Designing a nanobody against a Methanospirillum protein adenylyltransferase

How can a binder suit a surface where acidic, basic and nonpolar side chains lie close together? That is the problem posed by this largely helical site on a protein adenylyltransferase from Methanospirillum. Covering nonpolar groups is generally favorable, but any charged neighbor that loses its water needs a polar partner in return.

Target sequence: MNRVDTCDEIRDIINLHRKNLQKKYHITRIGIFGSAARNDLKDTSDIDILVEFDQSVGFFLMSHLQNEMRLLLGRDVDLTTPGALHPLLRSSIMEDIVYV

Starting nanobody: QVQLVESGGALVQPGGSLRLSCAASGFTVSIYGMRWYRQAPGKEREWVAYIFSRKDQQSYEDSVKGRFTISRDDARNTVYLQMNSLKPEDTAVYYCAKHSNKRRYKPEYSWGQGTQVTVSS

Predicted structure:
Amino acid sequence: MNRVDTCDEIRDIINLHRKNLQKKYHITRIGIFGSAARNDLKDTSDIDILVEFDQSVGFFLMSHLQNEMRLLLGRDVDLTTPGALHPLLRSSIMEDIVYV
Amino acid sequence: QVQLVESGGALVQPGGSLRLSCAASGFTVSIYGMRWYRQAPGKEREWVAYIFSRKDQQSYEDSVKGRFTISRDDARNTVYLQMNSLKPEDTAVYYCAKHSNKRRYKPEYSWGQGTQVTVSS
Repeated sequence: MNRVDTCDEIRDIINLHRKNLQKKYHITRIGIFGSAARNDLKDTSDIDILVEFDQSVGFFLMSHLQNEMRLLLGRDVDLTTPGALHPLLRSSIMEDIVYV
Repeated sequence: QVQLVESGGALVQPGGSLRLSCAASGFTVSIYGMRWYRQAPGKEREWVAYIFSRKDQQSYEDSVKGRFTISRDDARNTVYLQMNSLKPEDTAVYYCAKHSNKRRYKPEYSWGQGTQVTVSS
């Protein structure tokens, strides 16, 4: 129901649910990058999120996490991990990243 | 300097109501996401209610949805928590909180001193 429109709102909503998300999905760190981190979201923009885990996770768990974040944030979420980042983009993404 | 002062906590019977207040100084409450947390004895602090910056939208933890209402009065720079249909499990110290998102890599919290709510027959 509630759609986030700013980086601060994304950070706030994720932080409210952080303990549940970390326990359920084995998350160690959550970062926001791209247009969301720059406060440049359009009405149709997805939220780019980088997650780190304390163990290897499969596609099924990643898909569930992506959907749960979509429901919490009211926008489509594009999840990635550090290992899945294209090497040429990794540096620019990490320069802009805003951790939750 | 940022200050948050909670008040309104009391001893009430099950089914009762209370209104908590959070008077803020050093910042404008309407430009931040404001929230209430609570901490019961021997338990971790948990969020209860959240009100979005600059808009009339709120979010609630499942166990209080329909019973608690967060609101703010911009003229008084104050955030409220109206608590209805109180239950013994609502017994806790209630805290008003503001996140500071100034640090790029981790958020900072500003907390009040808390106000005790006790629900007991």

All structures and outcomes here come from comparing computer predictions, and none is measured. Residues are numbered sequentially along each chain, without an antibody numbering scheme. Every mutation is in the binder, and each variant is made from and compared with the current lead, the best design so far.

Q: True or false: S100D makes the starting nanobody a weaker predicted binder.

A: False, it is predicted to bind more strongly. Neither serine nor aspartate at this CDR3 position holds a consistent contact with the target, so the contacts do not explain the gain. S100D is carried forward in the current lead.

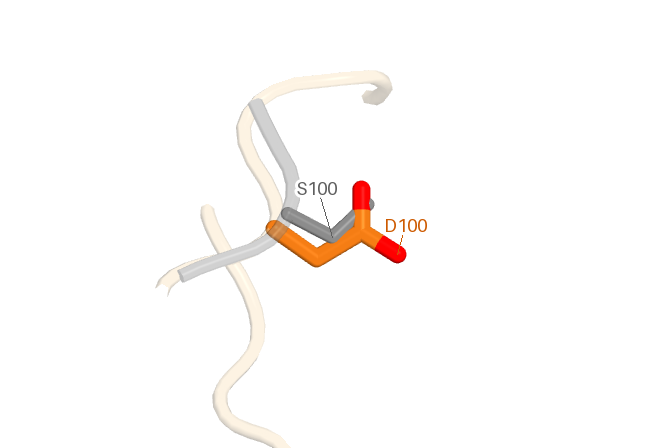
S100D is shown with the old side chain gray and the new one orange; target residues, blue in close-ups, are too distant to appear here. Here and below, any dashes link polar atoms that lie close in one sampled model; the description keeps to bonds found in a majority of the models.

Q: If the current lead acquires K55T/R104G, which way does predicted binding move?

A: Sharply downward, and the binder can no longer be placed reliably. In the lead, K55 in CDR2 forms salt bridges with target D5 and E9, while R104 in CDR3 rests against target D96 and V98 and hydrogen bonds to the nearby target backbone. Both long, positive side chains disappear together, so the loss cannot be assigned to either. The lead stands.

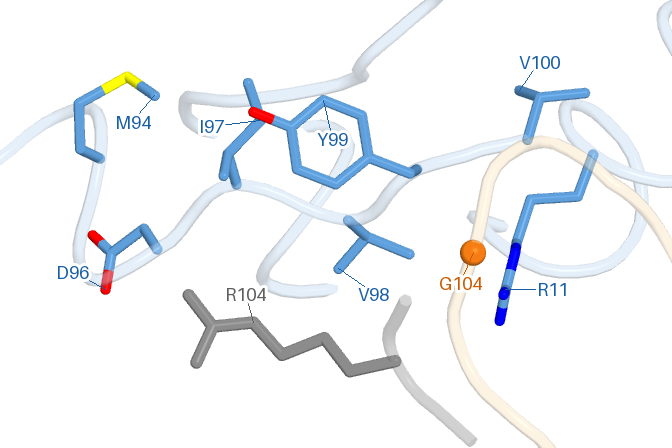
R104G is overlaid on the earlier design's pose, near target R11, D96, V98 and Y99.

Q: Would the I31T variant be a stronger or a weaker candidate in the predictions?

A: Neither; its modelled binding seems equivalent. This CDR1 position has no lasting target contact as isoleucine or as the smaller, polar threonine, which probably explains the indifference. The lead keeps I31.

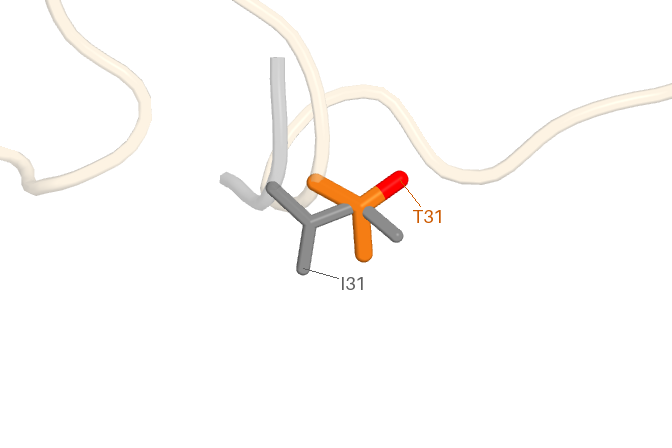
I31T is shown with no target residue near enough to draw.

Q: True or false: Q57K weakens predicted binding.

A: False; computed binding barely shifts. Glutamine at this CDR2 position lies against target N2 and hydrogen bonds to it. Lysine keeps the packing without the bond, and binder H99 loses its contact with target N15. These particular interactions appear to matter little, and the mutation is not kept.

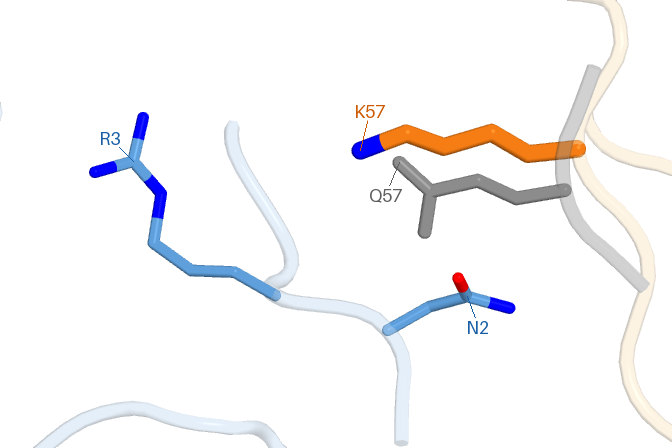
Q57K is shown beside target N2 and R3.

Q: Suppose the current lead acquires G33V. In which direction would modelled binding move?

A: Far downward, most likely, with no dependable bound arrangement. G33 in CDR1 only grazes target D12. Glycine has no side chain, so a branched valine may crowd this spot or distort the loop. Glycine stays.

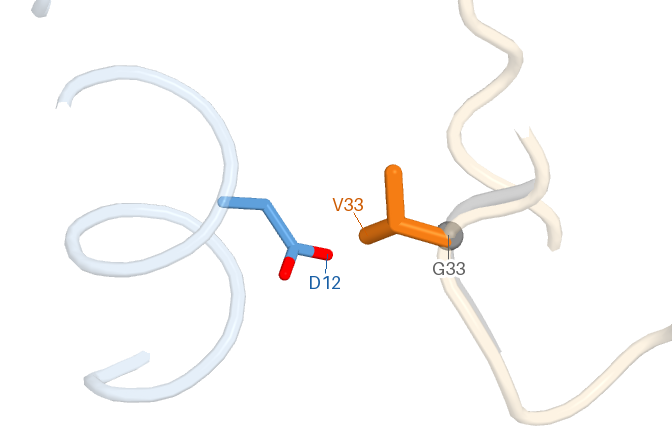
G33V is superimposed on the earlier design's pose beside target D12.

Q: Is the K55T/H99L variant expected to be a stronger or a weaker binder?

A: Much weaker, by prediction, and its placement on the target is uncertain. Threonine cannot reproduce the salt bridges from binder K55 to target D5 and E9. In CDR3, H99 hydrogen bonds to target D12 and leans on target N15, and leucine's side chain cannot make that bond. This pairing does not separate the effects, and neither mutation is kept.

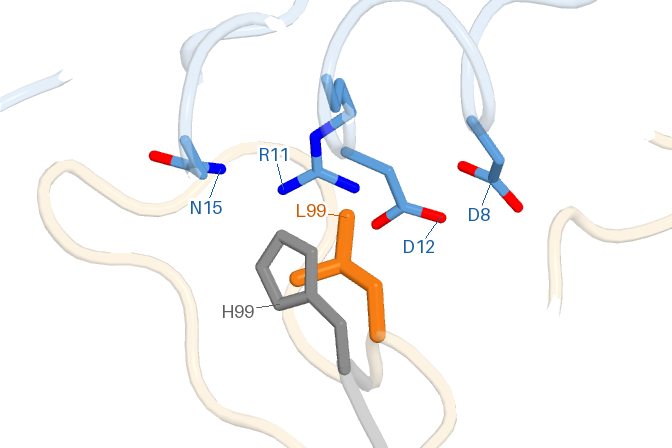
H99L is shown with target D8, R11, D12 and N15.

Q: True or false: F52G makes the nanobody a weaker binder in the model.

A: True, predicted binding is far weaker, and no convincing complex emerges. The ring of F52 in CDR2 lies across target N2, E9 and I13. Glycine removes it entirely, probably leaving a gap over the nonpolar target I13. The lead retains F52.

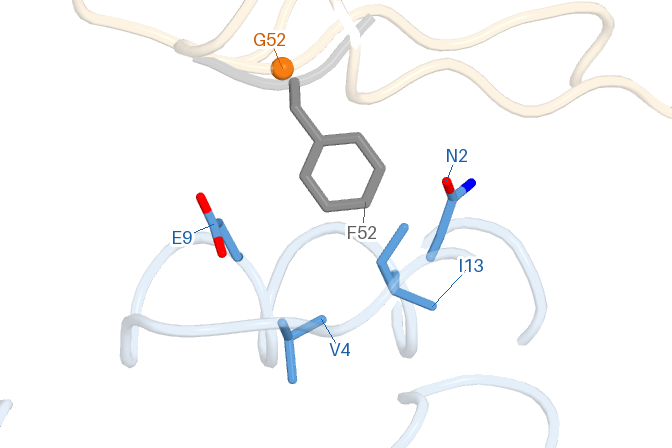
F52G is laid onto the earlier design's pose among target N2, V4, E9 and I13.

Q: If R35H enters the current lead, where does predicted binding go?

A: Steeply downward, leaving the binding geometry unresolved. R35 in CDR1 forms a salt bridge with target D12 and packs against target L16. Arginine suits such mixed surroundings, having a charged tip on a long hydrocarbon stem, whereas the shorter, mostly neutral histidine probably serves neither role well. R35 remains.

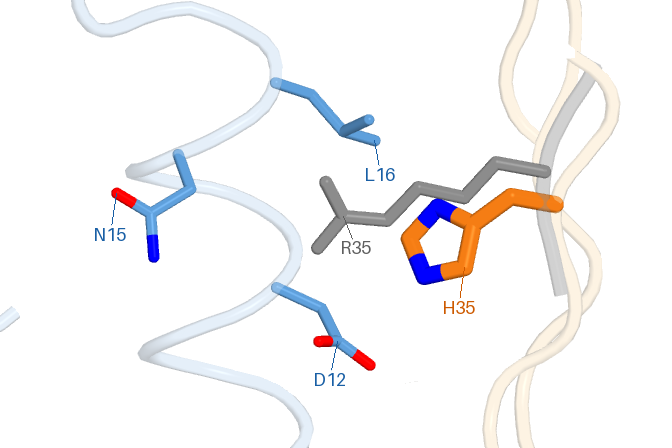
R35H is shown near target D12, N15 and L16.

Q: Would N101H/P107V give a stronger or a weaker predicted binder?

A: A far weaker one, the prediction suggests, with no trustworthy placement. In the lead's CDR3, N101 sits against target D8 and R11, with a backbone hydrogen bond to the latter, while P107 brushes target R11, N15 and V100. A bulkier histidine or the loss of proline's rigidity could upset the loop, but neither is tested alone. The lead is unchanged.

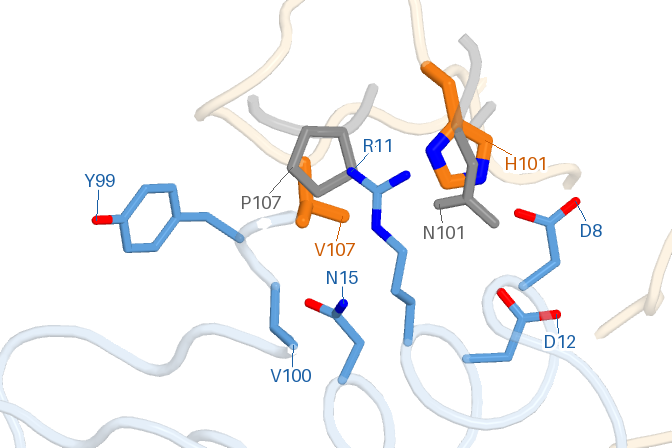
N101H/P107V is overlaid on the earlier design's pose with target D8, R11, D12, N15, Y99 and V100.

Q: True or false: S53H lowers the expected binding strength.

A: True, the predicted drop is large, and the model cannot settle on a complex. The small S53 in CDR2 makes only glancing contact with target E9. A histidine ring may not fit there, immediately beside binder F52. Serine is retained.

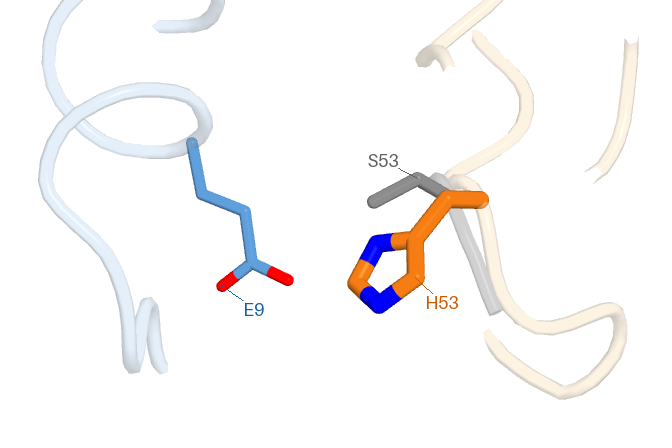
S53H is placed on the earlier design's pose next to target E9.

Q: Were the current lead to acquire N101T, which way would computed binding move?

A: Downward, most likely. Threonine still packs against target D8, but the packing and backbone hydrogen bond with target R11 are gone, as is the contact between binder H99 and target N15. Asparagine's shape seems to suit this part of CDR3 better than a side chain that branches close to the backbone. N101 stays.

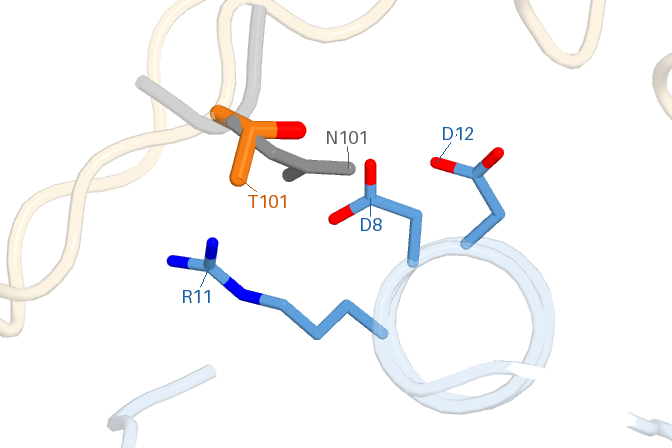
N101T is shown with target D8, R11 and D12.

Q: Would the S59T variant be a stronger or a weaker candidate in the model?

A: Stronger, according to the prediction. Serine at this CDR2 position just reaches target N2, while threonine also lightly touches target I13 and L16. Its extra methyl group plausibly fills a little space beside these nonpolar helix residues. S59T joins S100D in the current lead.

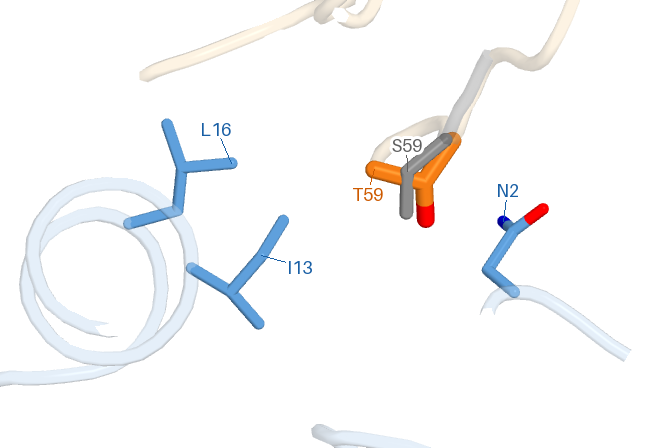
S59T is shown beside target N2, I13 and L16.

Q: True or false: K55S makes the lead a weaker predicted binder.

A: True, it is predicted to be much weaker. Lysine forms salt bridges with target D5 and E9 and hydrogen bonds to the backbone of target R3, whereas serine holds no stable contact. CDR3 contacts also reshuffle around target R11 and Y99. This single mutation suggests that losing K55 could have been enough to sink both earlier K55T variants. The lead keeps its lysine.

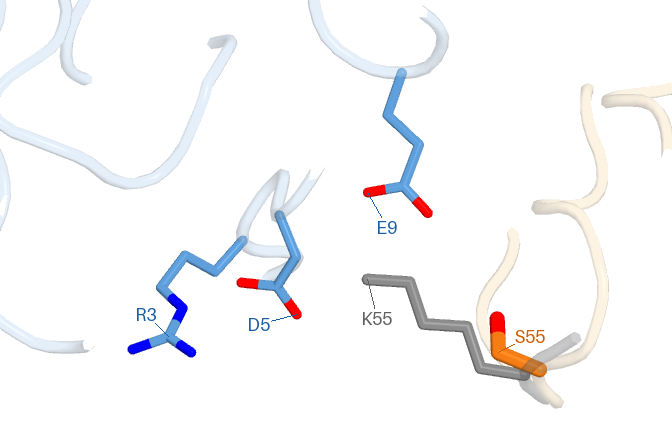
K55S is shown with target R3, D5 and E9.

Q: If the current lead takes on K102D/K106P, in which direction does predicted binding move?

A: Upward, most likely. In CDR3, K102 has a backbone hydrogen bond to target R11, and K106 skims target R11, Y99 and V100; neither replacement keeps a regular contact. Binder R103, however, now packs against target C7 and V98 and hydrogen bonds to the backbone of target A37. Meanwhile binder N101 stops packing against target R11, and binder R104 loses its bonds to the backbone of target M94 and E95. A reshaped loop or less positive charge near target R11 may explain the gain, though neither mutation can be credited alone. Both are carried forward.

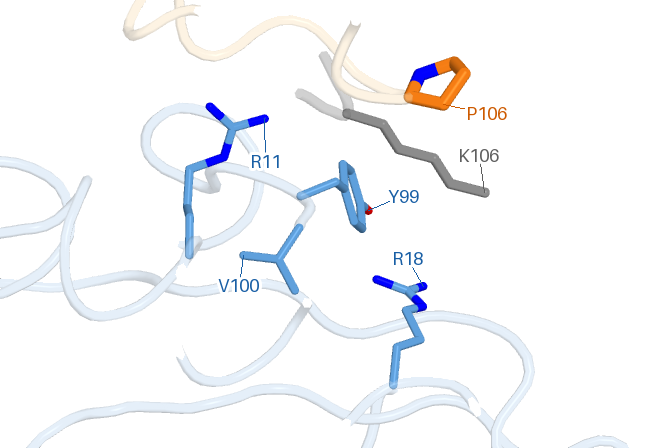
K106P is shown near target R11, R18, Y99 and V100.

Q: Is the H99G variant a stronger or a weaker candidate by prediction?

A: Its computed binding is stronger. Glycine gives up histidine's hydrogen bond to target D12 and makes no persistent contact itself, but the neighboring binder D100 gains a backbone hydrogen bond to target R11. The added room or flexibility may let CDR3 settle more favorably. H99G becomes part of the current lead.

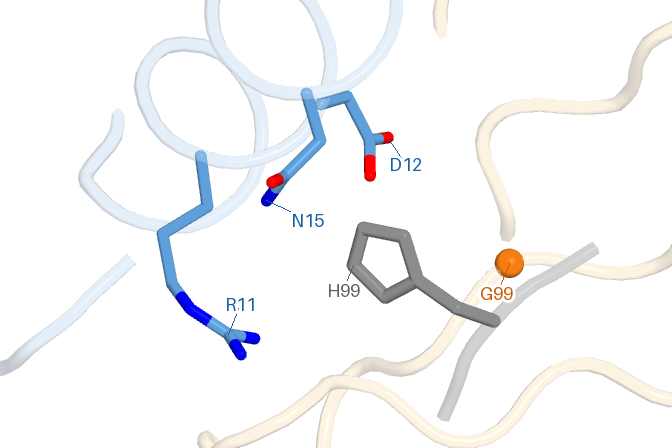
H99G is shown with target R11, D12 and N15.

Q: True or false: K55H reduces modelled binding.

A: True, predicted binding weakens. Histidine keeps neither the salt bridges to target D5 and E9 nor the bond to the backbone of target R3. Like serine and threonine, it lacks lysine's reach and dependable positive charge, which this acidic patch appears to favor. K55 is retained.

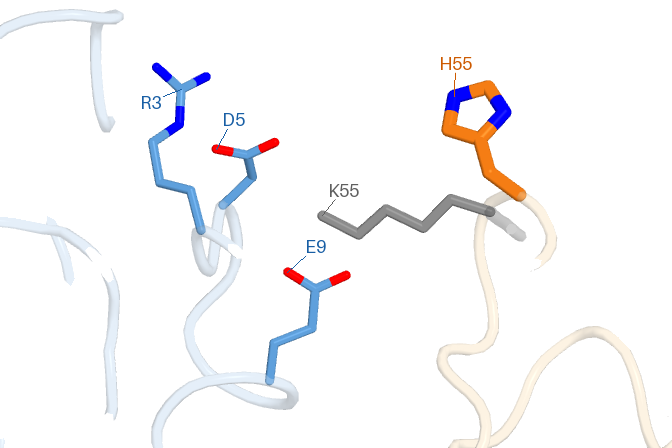
K55H is shown beside target R3, D5 and E9.

Q: Imagine the current lead with Q58T. Which way would expected binding move?

A: Probably nowhere; the prediction stays flat. This CDR2 position hydrogen bonds to target N2 through its backbone, which threonine does too. A salt bridge appears between binder D100 and target R11 without evident benefit. The lead keeps Q58.

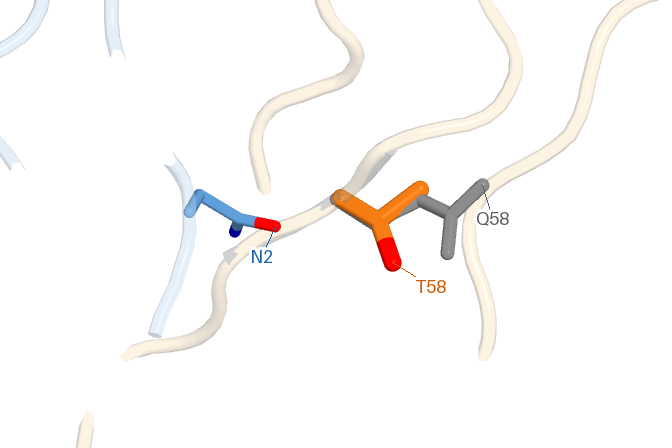
Q58T is shown next to target N2.

Q: Would Q57S/P107N make a stronger or a weaker candidate in the predictions?

A: Weaker, the model indicates. At binder position 57, packing against target N2 gives way to a hydrogen bond, and position 107 trades light contact with target R11 and N15 for a hydrogen bond to target D12. Elsewhere, binder D100 and R104 lose their backbone bonds to target R11, and binder Y105 comes away from target R29. These CDR3 losses may outweigh the new bonds, though the responsible mutation is not isolated. Neither is kept.

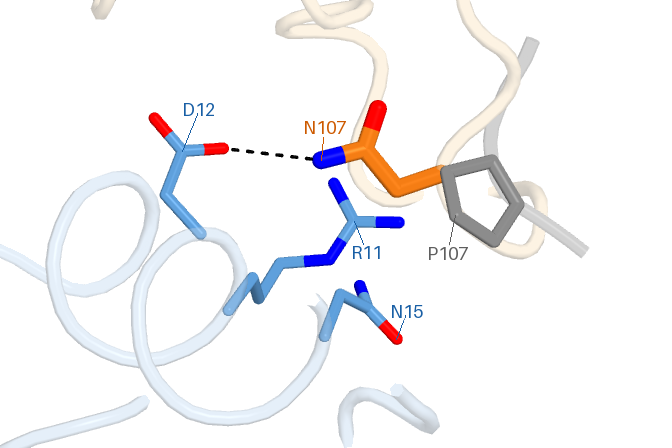
P107N is shown with target R11, D12 and N15.

The best design overall carries S59T/H99G/S100D/K102D/K106P. It is predicted to bind far better than the starting nanobody, and its interface is modelled with confidence.

Final sequence: QVQLVESGGALVQPGGSLRLSCAASGFTVSIYGMRWYRQAPGKEREWVAYIFSRKDQQTYEDSVKGRFTISRDDARNTVYLQMNSLKPEDTAVYYCAKGDNDRRYPPEYSWGQGTQVTVSS

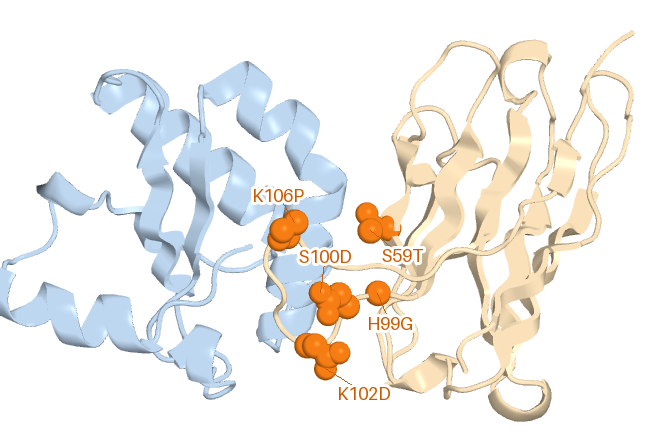
The final complex is shown with the target pale blue, the binder pale orange and the side chains that differ from the start as orange spheres.

The predictions favor a binder that meets this target's acidic residues with long, positive side chains: binder R35 for target D12, and binder K55 for target D5 and E9. They also favor nonpolar cover around target I13 and L16, with an aromatic ring at binder position 52 and threonine at 59. Binder W47 and Y50 pack in the same region, and binder E44 pairs with target K19, although no variant tests these positions.

In CDR3, the favored combination is G99, D100, N101 and the D102/P106 pair. This loop offers backbone hydrogen bonds to target R11, sets binder N101 against target D8, and lays binder R103 and Y105 along target V98 to V100. The predictions argue against shortening or neutralizing binder R35 and K55, stripping the ring from F52, or adding bulk at G33 and S53. They also suggest caution in replacing binder N101 or P107, although the proline is only changed alongside other mutations.